# Shaping an antibody interface against a Mor transcription activator domain

An arginine in a loop, with lysines close on either side, marks this site on a Mor transcription activator domain-containing protein from Campylobacterales. The binder is an antibody Fv, numbered sequentially along each chain. All structures and outcomes here are computed, and none is confirmed by experiment.

Target: MAAVTNYDLFEELFNFIKNPDVEITDVIKEHGGSSLYIPSYKTTFRNDEICEEYKRRLGEKRLSKKLAKQYGLSEAQILLITKPLREPSLF

Starting binder: VH: EVQLVQSGAEVKKPGESLKISCKGSGYNFIFYEIGWVRQMPGKGLEWMGIIMPGISDIRYSPSFQGQVTISADKSITTAYLQWSSLKASDTAMYYCARSSDLNPDDVHILWGQGTLVTVSS VL: DIVMTQTPLSSPVTLGQPASISCRSSQSLVDSDGDNYLSWLQQRPGQPPRLLIYEASNRLSGVPDRFSGSGAGTDFTLKISRVEAEDVGVYYCMQDFEDIPTFGGGTKVEIK

In silico complex, binder last:
């Protein structure tokens, strides 16, 4: 079974509290006593945006450094995020 | 394994045409630049031009604009350098090079093995 | 286009002694973030070139620590602290500031 991510846990909580019959005591029963952080927009969707920009801006000199500055990440992080685009296609 | 493999050595006469190749493998060809570098006998390195196959972007060094044609075939991950009419002064070693913004531990230019072109009467 | 001027043209050196190679660009190679886009390459006899130093001073993985790069703007230096027999070859600086790189004229390092 694949590992459960923080996003998966957040999504589970989100879907649970969307139910109008759920009371705060129900939330505490089901999810209380543990740590869960609300993911940032940048963490959750940022990587997809970075990859789309990388493809769209392909050919710009120093694109990885520009994206690092734009997204507040290291160049190493940008290169890691975009690495699947540069690997050989399986199909 | 990531590599660039160039076509074999050529012996030609002035006025003949020639197309040499550089096949990239082990990586996604369309996301990298391929450049061509000339080295005349006993001389230094000269960057001739660069192609970004993924966007069909070709840029030539001013000294080589109009002198050679750079192209690529994405379906076989191969870049080309070609002359319509060779001169004796085209006698040189020609390298292809993949330039890269790889991760910080692997920032490098990957080089082909070279193709020796000899043009003599 | 950026012209790269290397000196000396030839650097004969006694084994174990230092070598110093200078490179000057016709324009500044520094960007707005302070990074200098100057590379040093080594070409051993009969081989393709290989990268030693990028961004003026960063040694590529696997390059011995006797190689060091320094400088900024328009003036750069490659030093070999103790030349070994395997260091024989031609060294090139290269600007990677513009879309099309340009090379210096090369410096031949040889054992005297």
């Amino acid at each position: 079974m694949a590992a459960v991510t923080n996003y998966d846990l957040f999504e589970e909580l989100f879907n649970f509290i969307k139910n109008p019959d759920v009371e705060i005591t129900d939330v505490i029963k089901e999810h209380g006593g543990s740590s869960l952080y609300i993911p940032s927009y940048k963490t959750t969707f940022r990587n997809d945006e970075i990859c789309e920009e990388y493809k769209r801006r392909l050919g710009e000199k120093r694109l990885s450094k520009k994206l690092a500055k734009q997204y507040g990440l290291s160049e190493a992080q940008i290169l890691l995020i975009t690495k699947p685009l540069r690997e050989p296609s399986l199909f | 394994e990531v590599q660039l493999v160039q076509s074999g050595a050529e012996v030609k006469k002035p006025g003949e045409s020639l197309k040499i190749s550089c096949k990239g493998s082990g990586y996604n060809f369309i996301f990298y630049e391929i450049g061509w570098v000339r080295q005349m006998p006993g001389k230094g390195l000269e960057w001739m031009g660069i192609i970004m196959p993924g966007i069909s972007d070709i840029r030539y060094s001013p000294s080589f604009q109009g002198q050679v044609t750079i192209s690529a075939d994405k379906s076989i991950t191969t870049a080309y350098l070609q002359w319509s009419s060779l001169k004796a002064s085209d006698t040189a070693m020609y390298y292809c090079a993949r330039s890269s913004d790889l991760n910080p531990d692997d920032v490098h230019i990957l080089w082909g093995q070279g193709t020796l072109v000899t043009v003599s009467s | 286009d950026i012209v790269m001027t290397q000196t000396p043209l030839s650097s004969p050196v006694t084994l174990g002694q230092p070598a110093s190679i200078s490179c000057r660009s016709s324009q500044s190679l520094v960007d707005s973030d302070g990074d200098n886009y100057l590379s040093w390459l080594q070409q051993r006899p009969g081989q393709p070139p290989r990268l030693l130093i990028y961004e003026a001073s960063n040694r590529l993985s696997g390059v011995p620590d006797r190689f060091s790069g320094s400088g900024a703007g328009t003036d750069f230096t490659l030093k070999i602290s103790r030349v070994e027999a395997e260091d024989v070859g031609v060294y090139y600086c290269m600007q990677d500031f513009e879309d099309i790189p340009t090379f210096g004229g090369g410096t031949k390092v040889e054992i005297k």

That arginine is target R62. At the start, VL Y37 lies against it, while VL aspartates pair with target K61, K65 and K69. VH F31 rests on target Y54, K55, L58, L85 and R86. Each mutant is built on the running best, initially this binder.

## 1. VH P104→A

Carrying VH P104→A, the binder is predicted to bind about as well as the running best. This CDR-H3 proline grazes target A76 and L79, and alanine grazes only L79, so little contact is at stake. Proline stays.

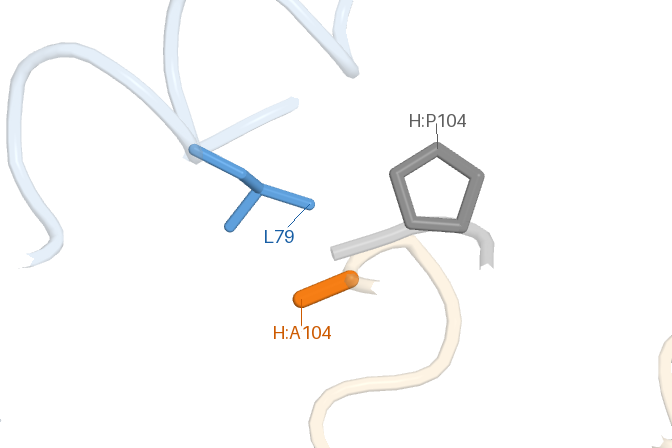
VH P104→A near target L79, with the old binder overlaid on the new pose, the old side chain gray, the new one orange and target residues blue. Each close-up shows one of several predicted models, with close polar atoms joined by dashes; the text counts only contacts that most of the models share.

## 2. VH Y32→A, VH E33→N and VL Y37→E

This mutant, carrying VH Y32→A, VH E33→N and VL Y37→E, underperforms the running best in predicted binding. It loses the rings lying against target R86 and R62, along with a hydrogen-bond partner for K65; VH E33 has no stable contact to lose. No reliable pose emerges, and the effects cannot be separated. None is kept.

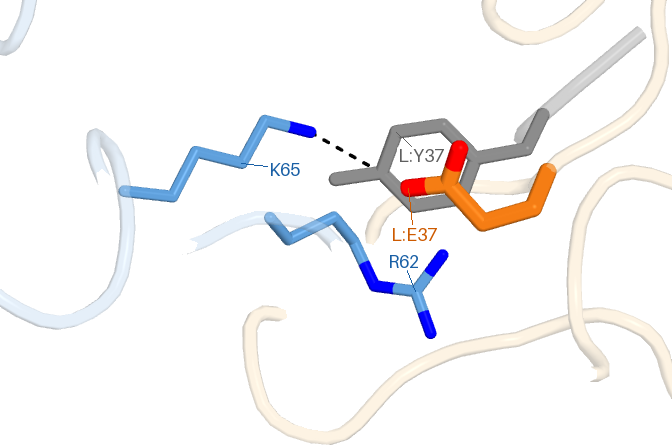
VL Y37→E with target R62 and K65.

## 3. VH Y32→F and VL F97→L

The variant with VH Y32→F and VL F97→L is modelled to bind more tightly than the running best. In CDR-H1, phenylalanine still leans on target R86, suggesting that the hydroxyl is dispensable. In CDR-L3, glancing contacts with target K61 and R62 give way to a hydrogen bond from the leucine backbone to R62.

Target R62 also gains contact with VH D101 and a salt bridge with VL D31, while VL D33 loses its bridge to target K69. Both substitutions carry forward, with neither credited alone.

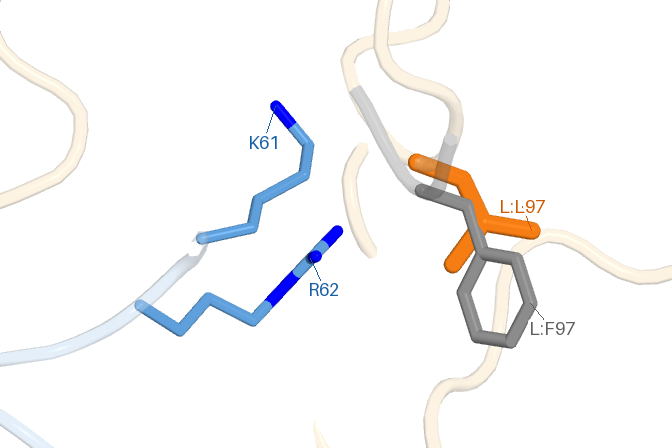
VL F97→L with target K61 and R62.

## 4. VL D31→K

VL D31→K is predicted to reduce affinity. The CDR-L1 aspartate forms a salt bridge with target R62, whereas lysine only brushes K61. A positive charge probably suits this basic loop poorly. VL Y37 and VL D96 also lose hydrogen bonds, and some VH contacts rearrange. Aspartate stays.

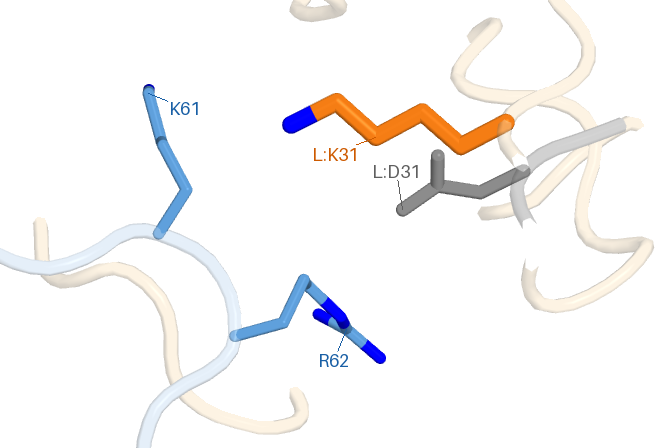
VL D31→K with target K61 and R62.

## 5. VH F31→L

Carrying VH F31→L, the binder is expected to bind far worse than the running best. The CDR-H1 phenylalanine spans target Y54, K55, L58 and L85, and the leucine mutant cannot be placed reliably. Hydrophobicity alone seems insufficient where a broad, flat ring fits. Phenylalanine stays.

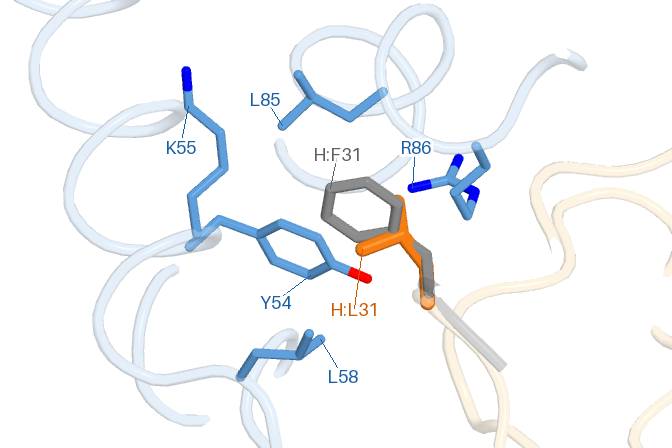
VH F31→L with target Y54, K55, L58, L85 and R86.

## 6. VL E55→D and VL E98→S

With VL E55→D and VL E98→S, this mutant falls behind the running best in computed binding. VL E55 in CDR-L2 forms a salt bridge with target K65 that aspartate lacks, plausibly because it is one carbon shorter. The serine backbone gains a hydrogen bond to target K61, but R62 loses its bridge to VL D31 and its bond to VL L97. The pair is dropped.

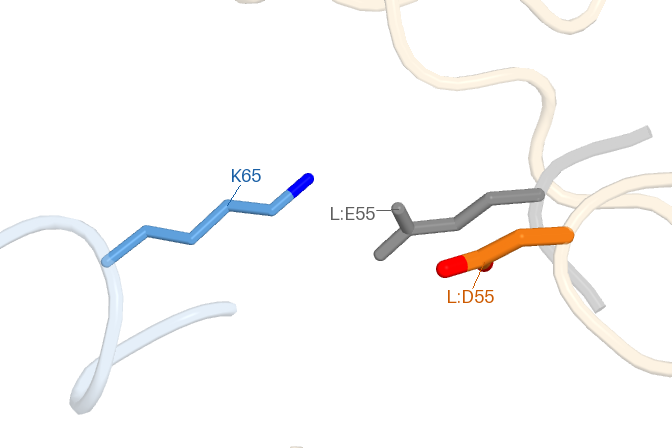
VL E55→D with target K65.

## 7. VL E55→N and VL E98→R

The variant with VL E55→N and VL E98→R is predicted to bind far less tightly than the running best. One substitution removes the charge paired with target K65, and the other puts a positive charge at a position skimming K61. Both plausibly weaken attraction to this basic surface, though the pose is uncertain. Neither is kept.

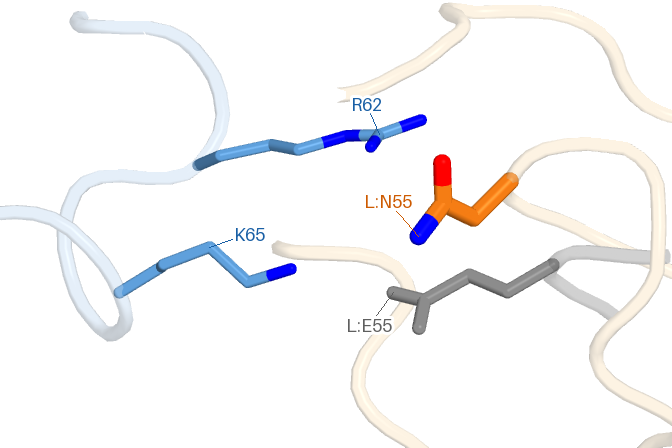
VL E55→N with target R62 and K65.

## 8. VH N28→K and VH F31→M

Together, VH N28→K and VH F31→M lower predicted affinity. Lysine keeps the backbone-to-backbone bond with target R86 and reaches E87, but loses the asparagine's hydrogen bond to the L85 backbone. Methionine covers much of the ring's patch, trading target K55 for R86, though its flexible chain may fit less snugly. Both are discarded.

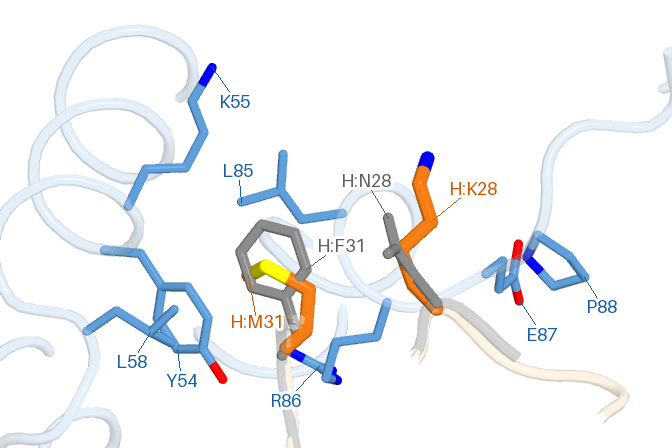
VH N28→K and VH F31→M with target Y54, K55, L58, L85, R86 and E87.

## 9. VH G26→A and VH D101→T

Carrying VH G26→A and VH D101→T, the binder is modelled to bind worse than the running best. VH position 26 grazes target P88 either way. VH D101 in CDR-H3 lies against target K61 and R62 and hydrogen-bonds to the R62 backbone, while threonine holds no lasting contact. That loss is the likelier cause, although it is not isolated. Neither substitution stays.

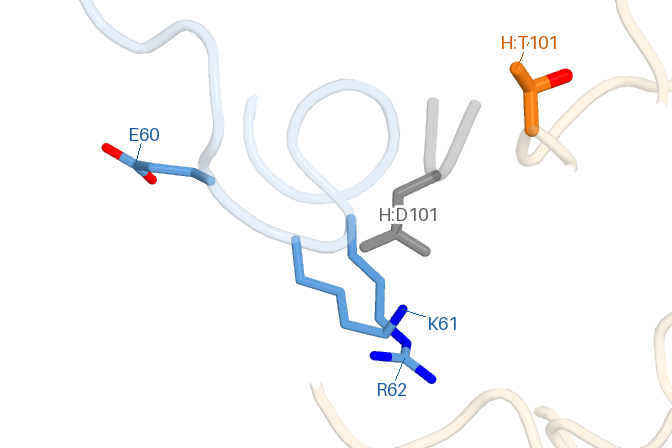
VH D101→T with target E60, K61 and R62.

## 10. VH F32→P and VL D96→E

This mutant, with VH F32→P and VL D96→E, falls far short of the running best in predicted binding. Proline removes the ring on target R86 and may distort CDR-H1. Glutamate lengthens a CDR-L3 residue that pairs with target K61 and bonds to R62 through its own backbone. Without a dependable pose, either could be responsible, and both are dropped.

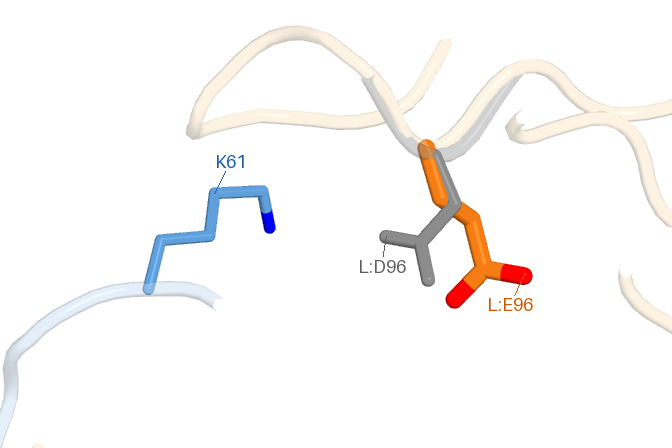
VL D96→E near target K61, with the mutant overlaid on the earlier design's pose.

## 11. VH N103→D, VL Y37→H and VL L97→V

The variant with VH N103→D, VL Y37→H and VL L97→V is computed to bind less tightly than the running best. Beforehand, the asparagine touches target L79, the tyrosine engages R62 and K65, and the leucine backbone bonds to R62. The mutant's placement is too uncertain for contacts to explain the decline. All are discarded.

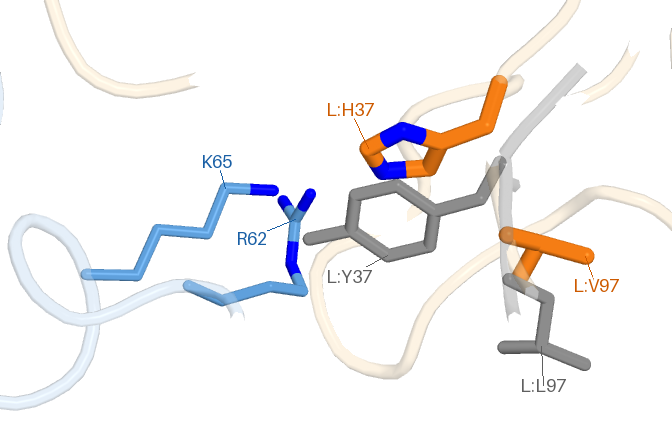
VL Y37→H and VL L97→V with target R62 and K65.

## 12. VH L102→S, VH P104→L and VL P101→E

Combining VH L102→S, VH P104→L and VL P101→E raises predicted affinity. In CDR-H3, position 102 leaves target Y54 and S64, and its new serine hydrogen-bonds to E75 and touches L79. VH L104 settles against target E75, A76 and L79, where proline has no stable contact, while VH N103 releases L79. VL E101 comes just within reach of target K61.

A small hydrogen-bond donor near a larger hydrophobic side chain appears to suit this target helix. All three substitutions carry forward as a group.

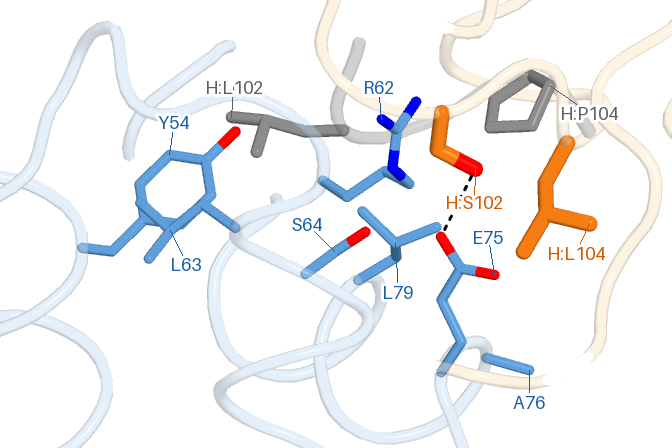
VH L102→S and VH P104→L with target Y54, S64, E75, A76 and L79.

## 13. VH F32→D

Carrying VH F32→D, the binder is predicted to bind far worse than the running best. An acid might seem a natural partner for target R86, yet replacing the ring leaves no trustworthy pose. Tyrosine and phenylalanine both lie against this arginine, suggesting that aromatic surface matters more here than opposite charge. Phenylalanine stays.

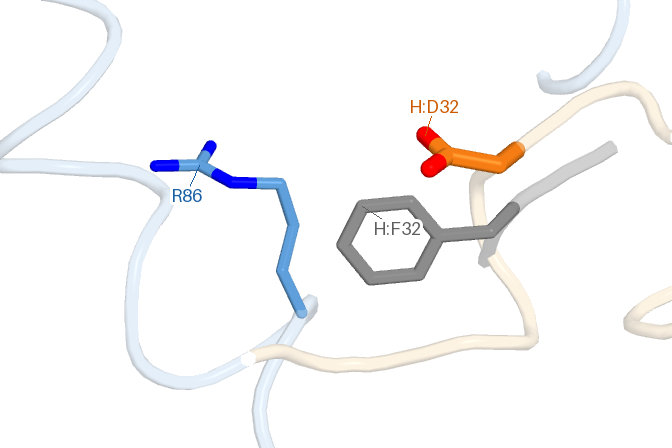
VH F32→D with target R86.

## 14. VH F31→A and VH S102→L

With VH F31→A and VH S102→L, this mutant greatly underperforms the running best in modelled binding. Alanine removes the ring covering target Y54, K55, L58 and L85, and leucine removes the hydroxyl bonded to E75. No pose is reliable. Earlier designs accommodate VH L102, so suspicion falls mainly on the missing ring. Neither substitution is kept.

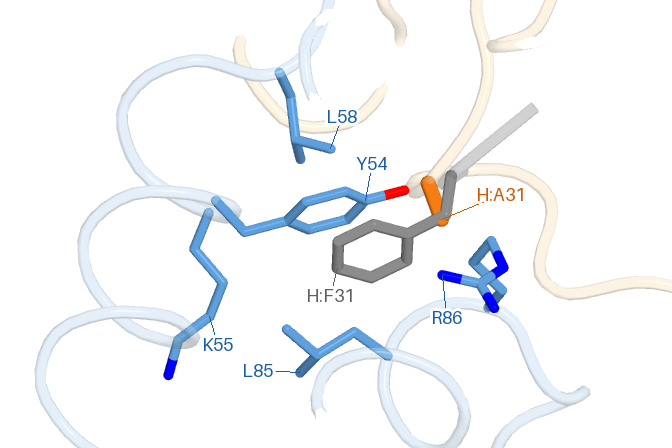
VH F31→A with target Y54, K55, L58, L85 and R86.

## 15. VH F31→Q and VH S102→I

The variant with VH F31→Q and VH S102→I is expected to bind far less tightly than the running best. Glutamine offers a polar amide to the largely nonpolar patch around target L58, while isoleucine cannot replace serine's hydrogen bond to target E75. These explanations remain tentative because the pose is unresolved. Both substitutions are dropped.

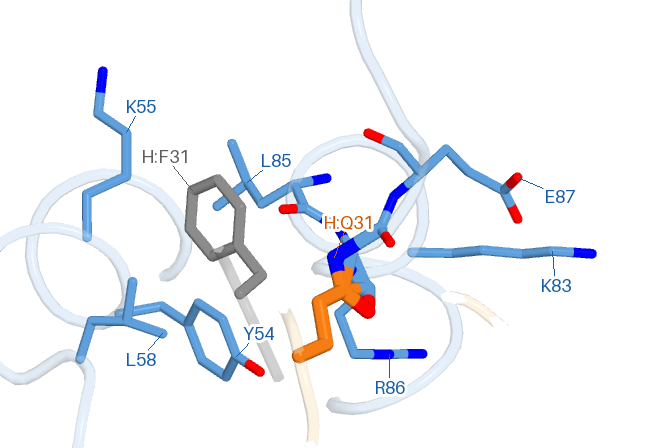
VH F31→Q with target Y54, K55, L58, L85 and R86.

## 16. VL Y37→E

On its own, VL Y37→E is predicted to enhance affinity. This CDR-L1 position exchanges ring contact with target R62 for a salt bridge to K65. Elsewhere, VL D31 also pairs with target K65, VH D106 pairs with target K83, and VH F31 reaches target R86. The added charge pairing probably helps, and glutamate carries forward.

The same substitution is part of mutant 2, whose decline may therefore reflect its companion substitutions or the earlier background.

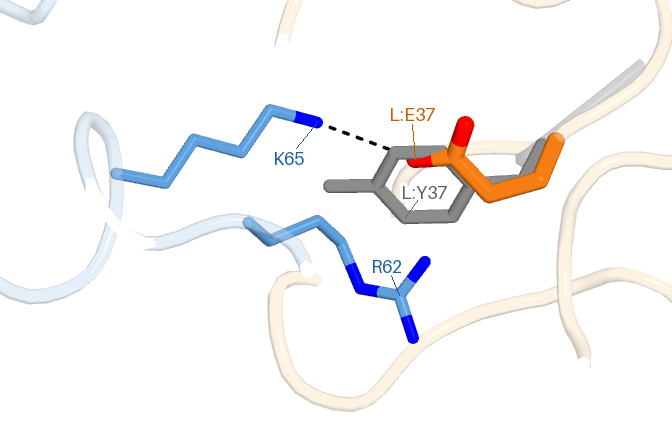
VL Y37→E with target R62 and K65.

## 17. VL E37→Y and VL I100→P

Carrying VL E37→Y and VL I100→P, the binder is computed to bind better than the running best. The restored tyrosine lies against target R62 and replaces the K65 salt bridge with a hydrogen bond. VL D99 takes over from VL D96 in pairing with target K61, and VL D31 loses its bridge to target K65.

This design differs from mutant 12 only by VL I100→P, which points to proline as the gain over that design. Neither residue at that position contacts the target steadily, so proline may act by shaping CDR-L3. Both substitutions are kept.

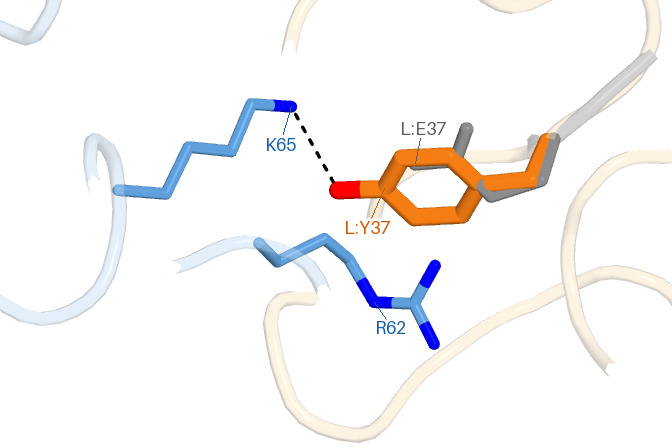
VL E37→Y with target R62 and K65.

## 18. VH D101→I and VH S102→P

This mutant, with VH D101→I and VH S102→P, trails the running best by a wide margin in predicted binding. The aspartate hydrogen-bonds to the backbone of target L63 and S64 and to the S64 side chain; isoleucine makes none of these bonds and rests on L79. Proline gives up serine's bond to target E75.

VH L104 and VH V107 also lose contacts, suggesting a wider disturbance of CDR-H3 that a new bridge from VL D33 to target K65 does not offset. The pair is discarded.

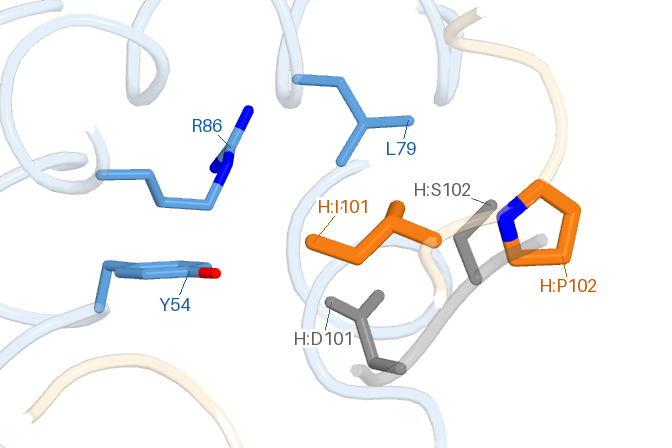
VH D101→I and VH S102→P with target Y54, L79 and R86, with the old binder overlaid on the new pose.

## What this target wants from a binder

Mutant 17 is the overall best, with a confidently modelled interface and far better predicted binding than the start. It carries Y32→F, L102→S and P104→L in VH, and F97→L, I100→P and P101→E in VL.

Final binder: VH: EVQLVQSGAEVKKPGESLKISCKGSGYNFIFFEIGWVRQMPGKGLEWMGIIMPGISDIRYSPSFQGQVTISADKSITTAYLQWSSLKASDTAMYYCARSSDSNLDDVHILWGQGTLVTVSS VL: DIVMTQTPLSSPVTLGQPASISCRSSQSLVDSDGDNYLSWLQQRPGQPPRLLIYEASNRLSGVPDRFSGSGAGTDFTLKISRVEAEDVGVYYCMQDLEDPETFGGGTKVEIK

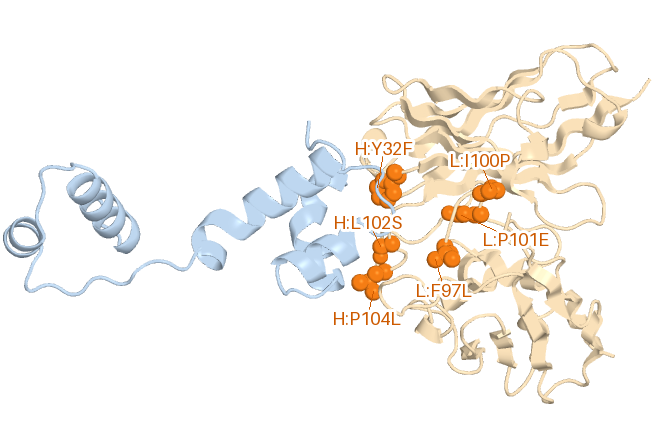
The final complex, with the target pale blue, the binder pale orange and side chains that differ from the start as orange spheres.

In CDR-H1, the predictions favor phenylalanine at VH 31 against target Y54, L58 and L85, and another aromatic ring at VH 32 against target R86. VH N28 supports them with bonds to the target backbone.

In CDR-H3, they favor aspartate at VH 101 for hydrogen bonds around target S64, serine at VH 102 for target E75, and leucine at VH 104 against target A76 and L79. These preferences come from combined substitutions, so each is less certain individually.

In VL, they favor acids facing target K61, R62 and K65, notably VL D31 and the longer VL E55, supported by VL D35 and D99. VL 37 can serve as either tyrosine or glutamate. The backbone at VL 96 and 97 holds target R62, and proline is favored nearby at VL 100.

The predictions argue against adding positive charge near the target's basic loop, removing either aromatic ring at VH 31 or 32, and replacing the polar pair at VH 101 and 102 with nonpolar residues.